The target is a chorismate mutase from the Terrabacteria group, an enzyme of aromatic amino acid biosynthesis. Its site combines helical surface, offering nonpolar patches, with a loop rich in charged side chains.

Target sequence: METVKAFRGATTVDANTREAILAATRELLTEMIARNKIDPRRVISVFFTATPDLNAAFPAEAARQLGYNDWALLDSVEMAVPGSLPRCIRVLIHAYHGGPGQEVQHVYLREAKTLRPDRVAARD

The binder is a nanobody with three binding loops, CDR1, CDR2 and CDR3.

Starting sequence: QVQLQESGGGLVQAGGSLRLSCAVSGISIRDAIMYWYRQAPGKQRELVAIILSSGYTRYADSAKGRFTISRDNTKNTVYLQMDNLKPEDTAVYYCNALLDSKDYWGQGTQVTVSS

Backbone model:
Amino acid sequence: METVKAFRGATTVDANTREAILAATRELLTEMIARNKIDPRRVISVFFTATPDLNAAFPAEAARQLGYNDWALLDSVEMAVPGSLPRCIRVLIHAYHGGPGQEVQHVYLREAKTLRPDRVAARD
Amino acid sequence: QVQLQESGGGLVQAGGSLRLSCAVSGISIRDAIMYWYRQAPGKQRELVAIILSSGYTRYADSAKGRFTISRDNTKNTVYLQMDNLKPEDTAVYYCNALLDSKDYWGQGTQVTVSS
Repeated sequence: METVKAFRGATTVDANTREAILAATRELLTEMIARNKIDPRRVISVFFTATPDLNAAFPAEAARQLGYNDWALLDSVEMAVPGSLPRCIRVLIHAYHGGPGQEVQHVYLREAKTLRPDRVAARD
Repeated sequence: QVQLQESGGGLVQAGGSLRLSCAVSGISIRDAIMYWYRQAPGKQRELVAIILSSGYTRYADSAKGRFTISRDNTKNTVYLQMDNLKPEDTAVYYCNALLDSKDYWGQGTQVTVSS
């Protein structure tokens, strides 16, 4: 039975430039799609956050660069909690996703690996 | 009926090259996400390369700089150019298409890299 699933992702960006923000976001989106076999035609919504030190581009533009012009996209600023990971982009995808044997794999890239939830299969 | 037919595998010496092809029938790959996976004996199937409908590509770390995925939508075919092959590249290589929430797999082609 296909159900709605939520997919979390995060990455960091080397510099506050348009090129660096969009490249990091494309990398993250592509990895989330690949690891989860997300069908882009079944995506419901995609939310992006960027920490305040990243303001040279809208991360959502990366989805359009990948050809996903029909996605419902929203960009937002991440809370500026002291000591939190800088230059960080987070993504939340809601999509219809395959049957019961297909587990959600949340994706943490670059320095965002420190944010990784304990989602390894051994926990079950 | 959808069919993915891989070809171009075989035996090659280390340092050599092979070009795999995946001919697709029954669907158009134009809007599909196309993947190459591989599975070595005793190991789990692993992603090698992905190409989105837009042409954007991404590679596993083990493949970066040596492998190139490409697509030809007019021939409904996906390719994997593999250069500077190493014995650890020995595996069955699978073509895979994702379209409309359906996951289509080929039967695989054997690649064997001798030292």

All structures and binding outcomes here are computed predictions, and none comes from an assay. Residues are numbered sequentially along each chain, not by an antibody scheme. Every edit is in the binder and is made on the current lead, the best design so far.

## Trial 1: Positions 33 and 58

What do Ile33Val in CDR1 and Arg58Asn in CDR2 do to the starting design?

Result: Computed binding goes up, and both edits carry forward. The smaller Val33 still rests against target Pro40. Arg58 lies against target Glu27 and Thr30 and forms salt bridges with target Glu27 and Glu31, whereas Asn58 only hydrogen-bonds to Glu31. Binder Ser101 also loses a hydrogen bond to target Asp39. These changes, mostly losses, do not explain the gain.

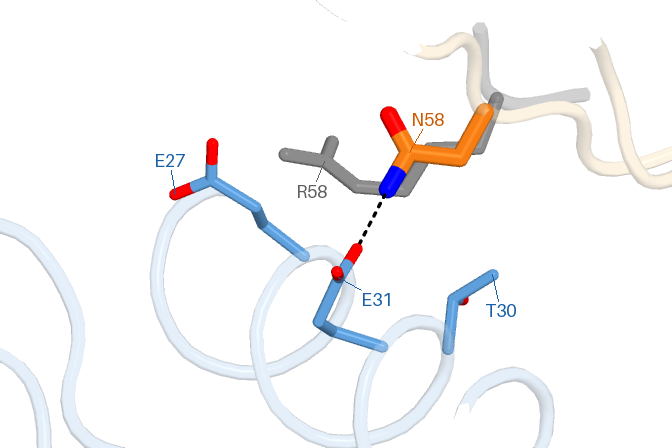
Arg58Asn, with the old side chain gray, the new one orange, and target Glu27, Thr30 and Glu31 blue. Each close-up shows one of several predicted models, with close polar atoms joined by dashes; the description keeps to bonds found in a majority of the models.

## Trial 2: Positions 57 and 101

How does the design fare with Thr57Ile in CDR2 and Ser101Asn in CDR3?

Result: It outperforms in silico and becomes the current lead. Position 57 has no lasting target contact either way. Asn101 keeps serine's hydrogen bonds to target Glu2 and Asp39, adds one to the backbone of target Tyr96, and nestles against target Glu2, Arg42 and His97. Binder Asp31 also meets target Arg41. The amide's longer reach plausibly helps, though neither edit is tested alone.

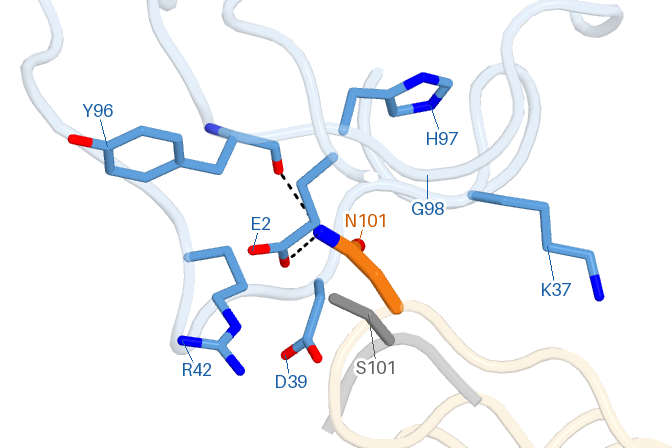
Ser101Asn among target Glu2, Asp39, Arg42, Tyr96 and His97.

## Trial 3: Positions 100 and 102

What follows from Asp100Asn and Lys102Arg, both in CDR3?

Result: Computed binding goes down. Asn100 keeps the backbone hydrogen bond to target Asp39 and removes a like charge beside it, but gives up the salt bridge to target Arg41. Position 102 stays out of steady contact. The lost attraction may outweigh the relieved repulsion.

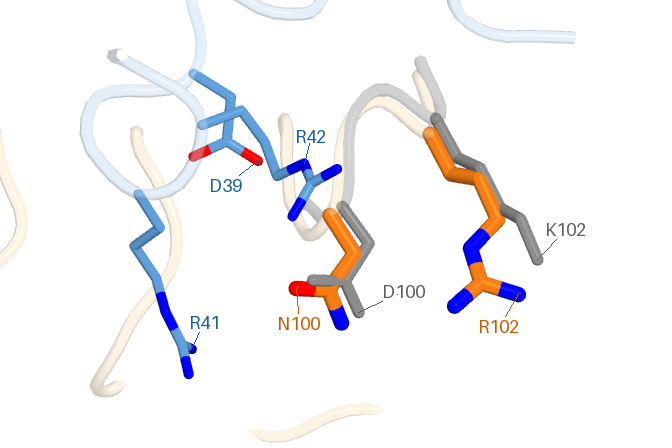
Asp100Asn and Lys102Arg with target Asp39, Arg41 and Arg42.

## Trial 4: Positions 35 and 103

What happens with Tyr35Gly in CDR1 and Asp103Tyr in CDR3?

Result: The pair is predicted to destabilize the complex greatly. In the current lead, Tyr35 lies against target Ala34 and Lys37, while Asp103 pairs with that lysine's charge. The variant cannot be placed reliably, so its contacts are unknown. Removing both ring and acid probably deprives the lysine of nonpolar and charged partners at once.

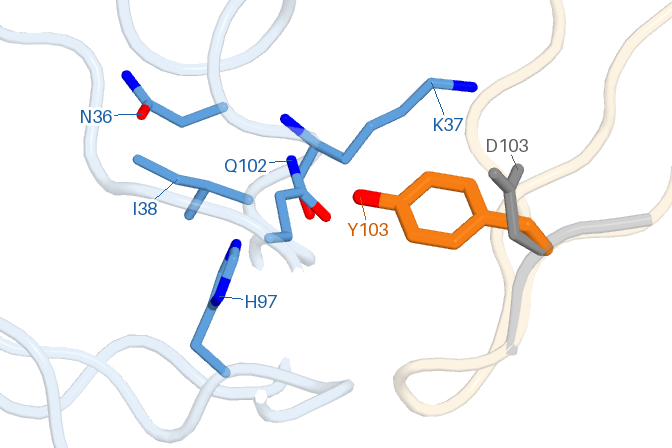
Asp103Tyr, overlaid on the earlier pose, near target Asn36, Lys37 and His97.

## Trial 5: Positions 35 and 101

Do Tyr35Trp in CDR1 and Asn101Asp in CDR3 help or hurt?

Result: Computed binding falls steeply, and no trustworthy arrangement emerges. Tryptophan enlarges the ring beside target Ala34 and Lys37. Aspartate has asparagine's shape, but its side chain cannot donate hydrogen bonds and would bring negative charge near target Glu2 and Asp39. That mismatch is a plausible cause, though unproven.

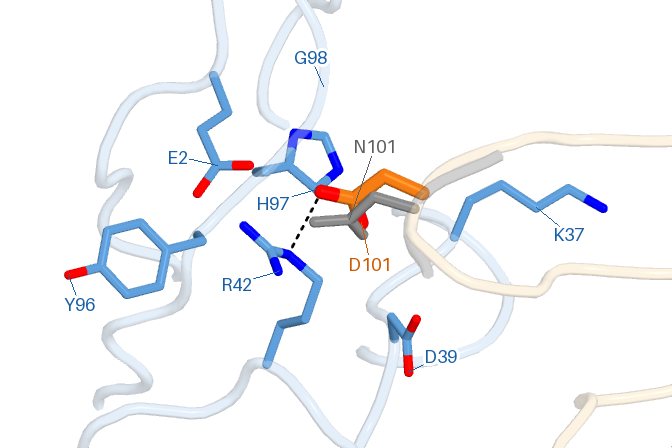
Asn101Asp with target Glu2, Asp39, Arg42 and Tyr96.

## Trial 6: Positions 56 and 101

What is the effect of Tyr56Arg in CDR2 with Asn101Leu in CDR3?

Result: The variant badly underperforms in silico, and its position on the target is uncertain. Tyr56 leans on target Arg26 and Leu66, so an arginine there could face a like charge. Leucine cannot reproduce the side-chain hydrogen bonding of Asn101. Either change could be responsible.

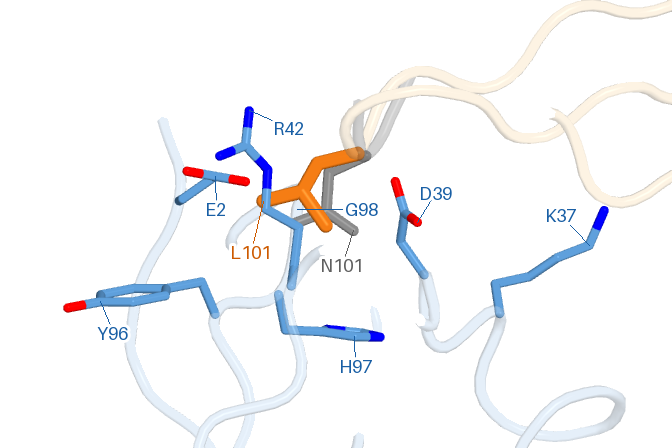
Asn101Leu, overlaid on the earlier pose, among target Glu2, Asp39, Tyr96 and His97.

## Trial 7: Positions 53 and 54

How do the neighboring CDR2 edits Ser53Thr and Ser54Ala compare with the current lead?

Result: Computed binding is about level, and the edits are not kept. Ala54 loses the hydrogen bond to the backbone of target Leu66 but stays against target Gly67. Thr53 grazes target Tyr68, as serine does, and also target Pro40. Binder Leu52 gains contact with target Ile33, while binder Asn101 loses target Arg42. The changes may offset each other.

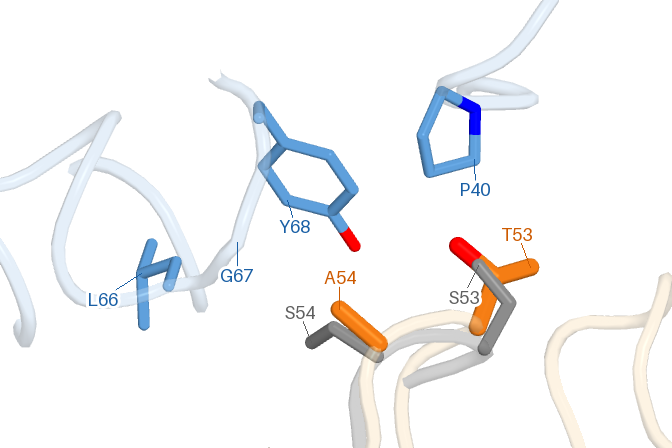
Ser53Thr and Ser54Ala beside target Pro40, Leu66, Gly67 and Tyr68.

## Trial 8: Positions 50 and 100

What comes of two larger side chains, Ile50Trp in CDR2 and Asp100Glu in CDR3?

Result: They are predicted to destabilize the complex severely, leaving no dependable model of it. Ile50 sits against target Ala34 on a helix, where tryptophan may not fit. Glutamate retains the charge of Asp100 but extends it, possibly upsetting its position between target Asp39 and Arg41.

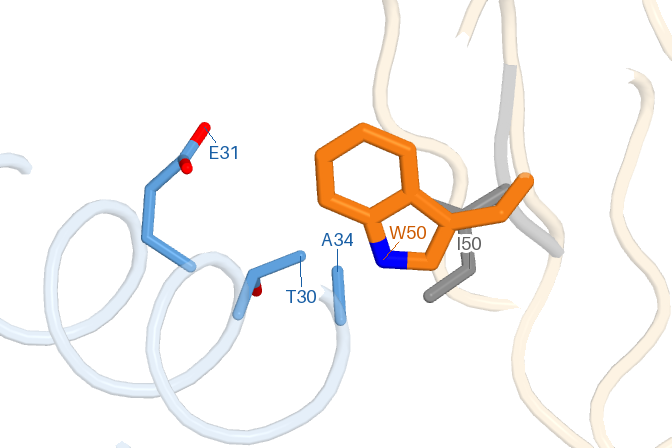
Ile50Trp, overlaid on the earlier pose, with target Thr30, Glu31 and Ala34.

## Trial 9: Positions 33 and 52

Where do Val33Thr in CDR1 and Leu52Val in CDR2 take the design?

Result: Computed binding drops sharply, and the nanobody sits differently. Binder position 33 moves from target Pro40 to Thr30, and position 52 leaves target Leu66 and Tyr68 for Thr30 and Glu31. Adding a hydroxyl to one side chain and shortening the other may spoil their fit to the original, largely nonpolar patch.

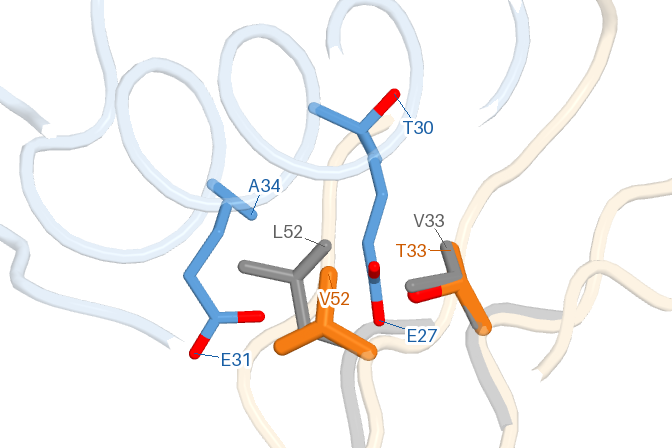
Val33Thr and Leu52Val, with the binders superimposed, near target Glu27, Thr30, Glu31 and Ala34.

## Trial 10: Positions 35 and 98

What about Tyr35Val in CDR1 together with Leu98Ile in CDR3?

Result: The design underperforms by a wide margin in silico, with no clear placement. In the current lead, Tyr35 and Leu98 both contact target Lys37, and Leu98 also reaches target Asp39. Valine is much shorter than tyrosine, and isoleucine branches closer to the backbone than leucine, so packing around the lysine may loosen.

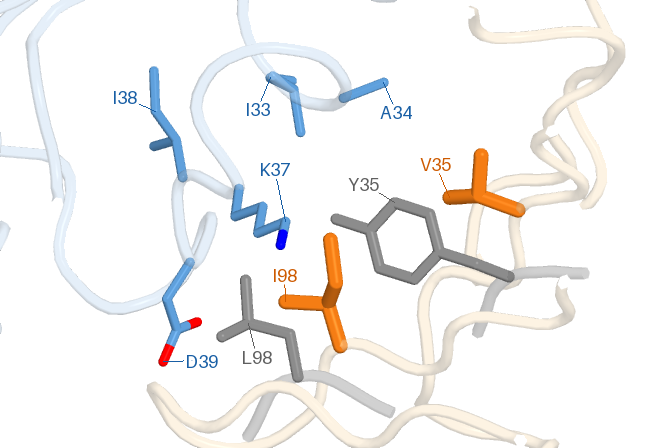
Tyr35Val and Leu98Ile with target Ala34, Lys37 and Asp39.

## Trial 11: Positions 35 and 52

How does the complex respond to Tyr35Ile in CDR1 and Leu52Ile in CDR2?

Result: Computed binding goes far down, and the new contacts cannot be read with confidence. Ile35 remains nonpolar but lacks the broad ring that meets target Ala34 and Lys37. Ile52 reshapes the side chain facing target Leu66 and Tyr68. Shape, beyond hydrophobicity, seems to matter at one or both positions.

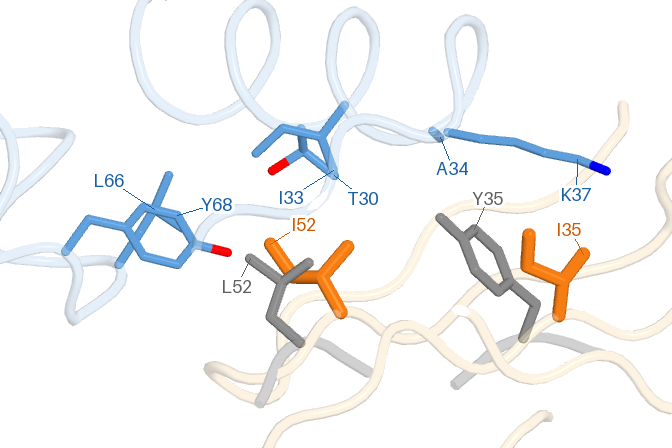
Tyr35Ile and Leu52Ile with target Ala34, Lys37, Leu66 and Tyr68.

## Trial 12: Positions 31 and 35

What do Asp31Gly and Tyr35Trp, both in CDR1, bring?

Result: The variant underperforms in silico. Gly31 only brushes target Arg41, which Asp31 rests against. Trp35 preserves contact with target Ala34 and Lys37, but the binder's framework residue Tyr37 loses its contact with that lysine. Tryptophan can evidently be accommodated, which suggests that Asn101Asp contributes to the larger loss in trial 5.

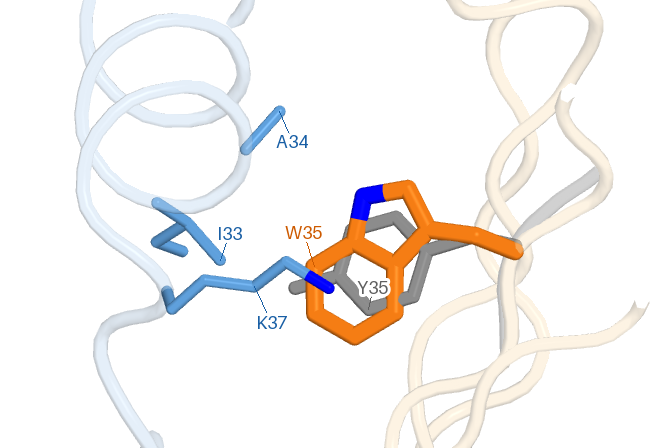
Tyr35Trp beside target Ile33, Ala34 and Lys37.

## Trial 13: Positions 99 and 100

What if CDR3 takes Leu99Lys and Asp100Leu?

Result: The edits are predicted to destabilize the complex strongly, and its geometry is unresolved. In the current lead, Leu99 lightly meets target Asp39 and Arg41, and Asp100 forms a salt bridge with that arginine. Removing the acid while adding a lysine could turn attraction into repulsion.

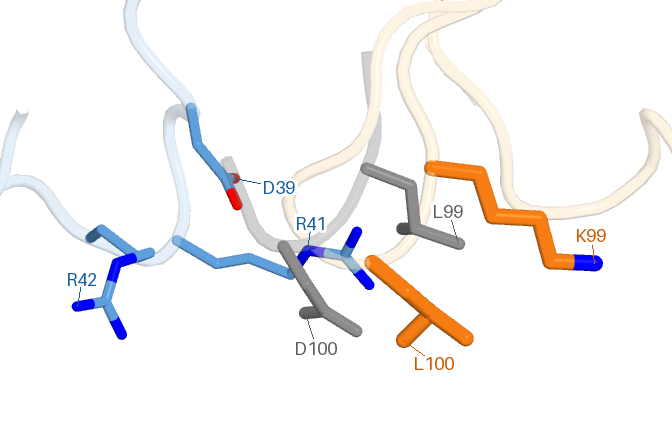
Leu99Lys and Asp100Leu near target Asp39, Arg41 and Arg42.

## Trial 14: Positions 96 and 98

How do Asn96Leu and Leu98Ile in CDR3 perform?

Result: Computed binding declines. Leu96 touches target Lys37 but cannot accept its hydrogen bond as Asn96 does. The lysine also loses its salt bridge with binder Asp103, though it gains a hydrogen bond with binder Tyr37. Its charge is probably less well satisfied. Ile98 retains leucine's contacts, hinting that Tyr35Val matters more in trial 10.

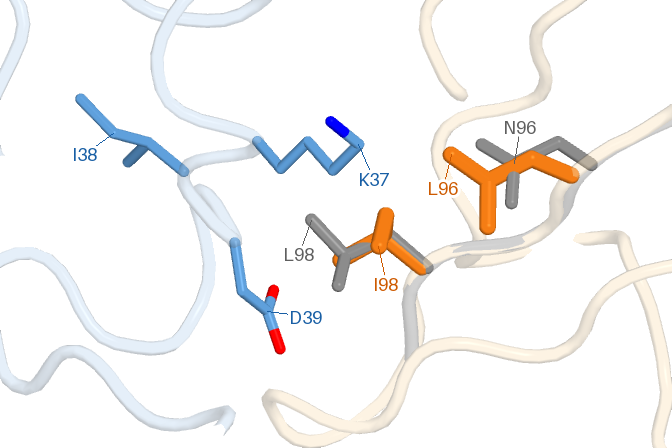
Asn96Leu and Leu98Ile with target Lys37, Ile38 and Asp39.

## Trial 15: Positions 29 and 58

What happens with Ile29Val in CDR1 and Asn58Ser in CDR2?

Result: The pair is predicted to stabilize the complex and joins the current lead. Position 29 makes no steady target contact, and Ser58 only skims target Thr30, where Asn58 makes fuller contact. Nearby, binder Ser53 gains a hydrogen bond to target Tyr68 and binder Ser54 settles against it, while binder Asp31 loses target Arg41. The benefit may be indirect, through a small shift of CDR2.

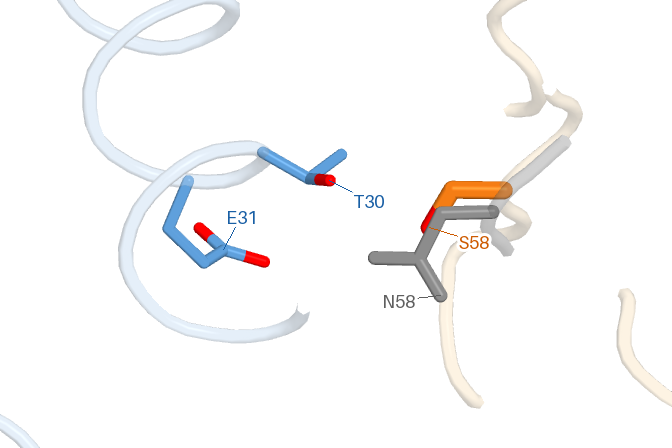
Asn58Ser beside target Thr30 and Glu31.

## Trial 16: Positions 35 and 56

What do the aromatic swaps Tyr35Trp in CDR1 and Tyr56Phe in CDR2 do?

Result: Computed binding goes down. Trp35 still meets target Lys37, and Phe56 still meets target Arg26 and Leu66. Binder Tyr37 gains a hydrogen bond to the lysine, while binder Ser53 loses its bond to target Tyr68. That loss may contribute, but the edited residues' own contacts offer no explanation.

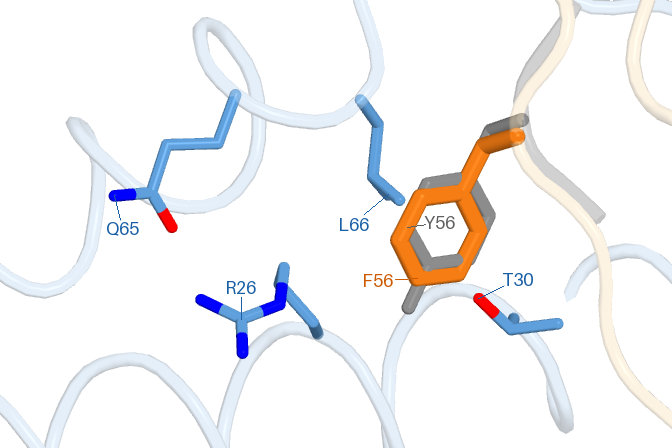
Tyr56Phe with target Arg26, Thr30, Gln65 and Leu66.

## What does this target want from a binder?

The best design comes from trial 15 and far outperforms the start in silico, with a confidently predicted interface. It carries Ile29Val, Ile33Val, Thr57Ile, Arg58Ser and Ser101Asn.

Final sequence: QVQLQESGGGLVQAGGSLRLSCAVSGISVRDAVMYWYRQAPGKQRELVAIILSSGYISYADSAKGRFTISRDNTKNTVYLQMDNLKPEDTAVYYCNALLDNKDYWGQGTQVTVSS

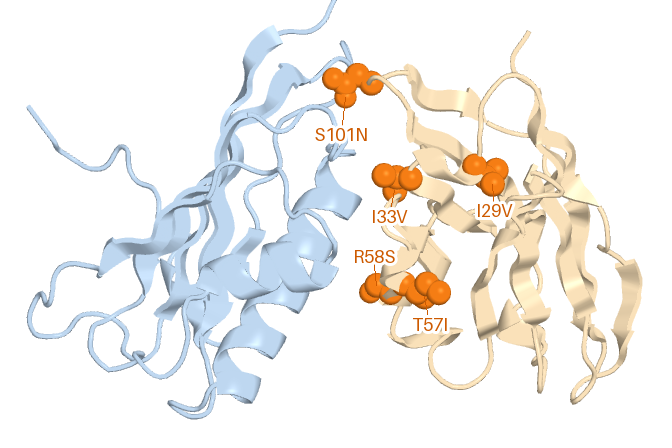
The whole final complex, with the target pale blue, the binder pale orange and side chains that differ from the start as orange spheres.

Because edits come in pairs, preferences at single positions are inferences. The predictions favor surrounding target Lys37 with both packing partners (binder Tyr35, Tyr37 and Leu98) and polar ones (binder Asn96 and Asp103). They also favor a neutral amide at binder position 101, bonding to target Glu2 and the Tyr96 backbone. Aspartate fares best at binder position 100, although its salt bridge is absent from the final model.

Elsewhere, the models favor moderately sized nonpolar side chains: binder Val33 on target Pro40, Ile50 on target Ala34, and Leu52 on target Ile33 and Tyr68. Binder Tyr56 covers target Arg26 and Leu66, and a small polar residue suits position 58. Binder Ser53 and Ser54 supply hydrogen bonds, though an earlier lead tolerates small substitutions there.

The predictions disfavor every tested pair that replaces binder Tyr35, always heavily when the ring is lost. They also argue against bulk at binder position 50, reshaping Leu52, removing polar partners of target Lys37, and placing an acid or a nonpolar side chain at binder position 101.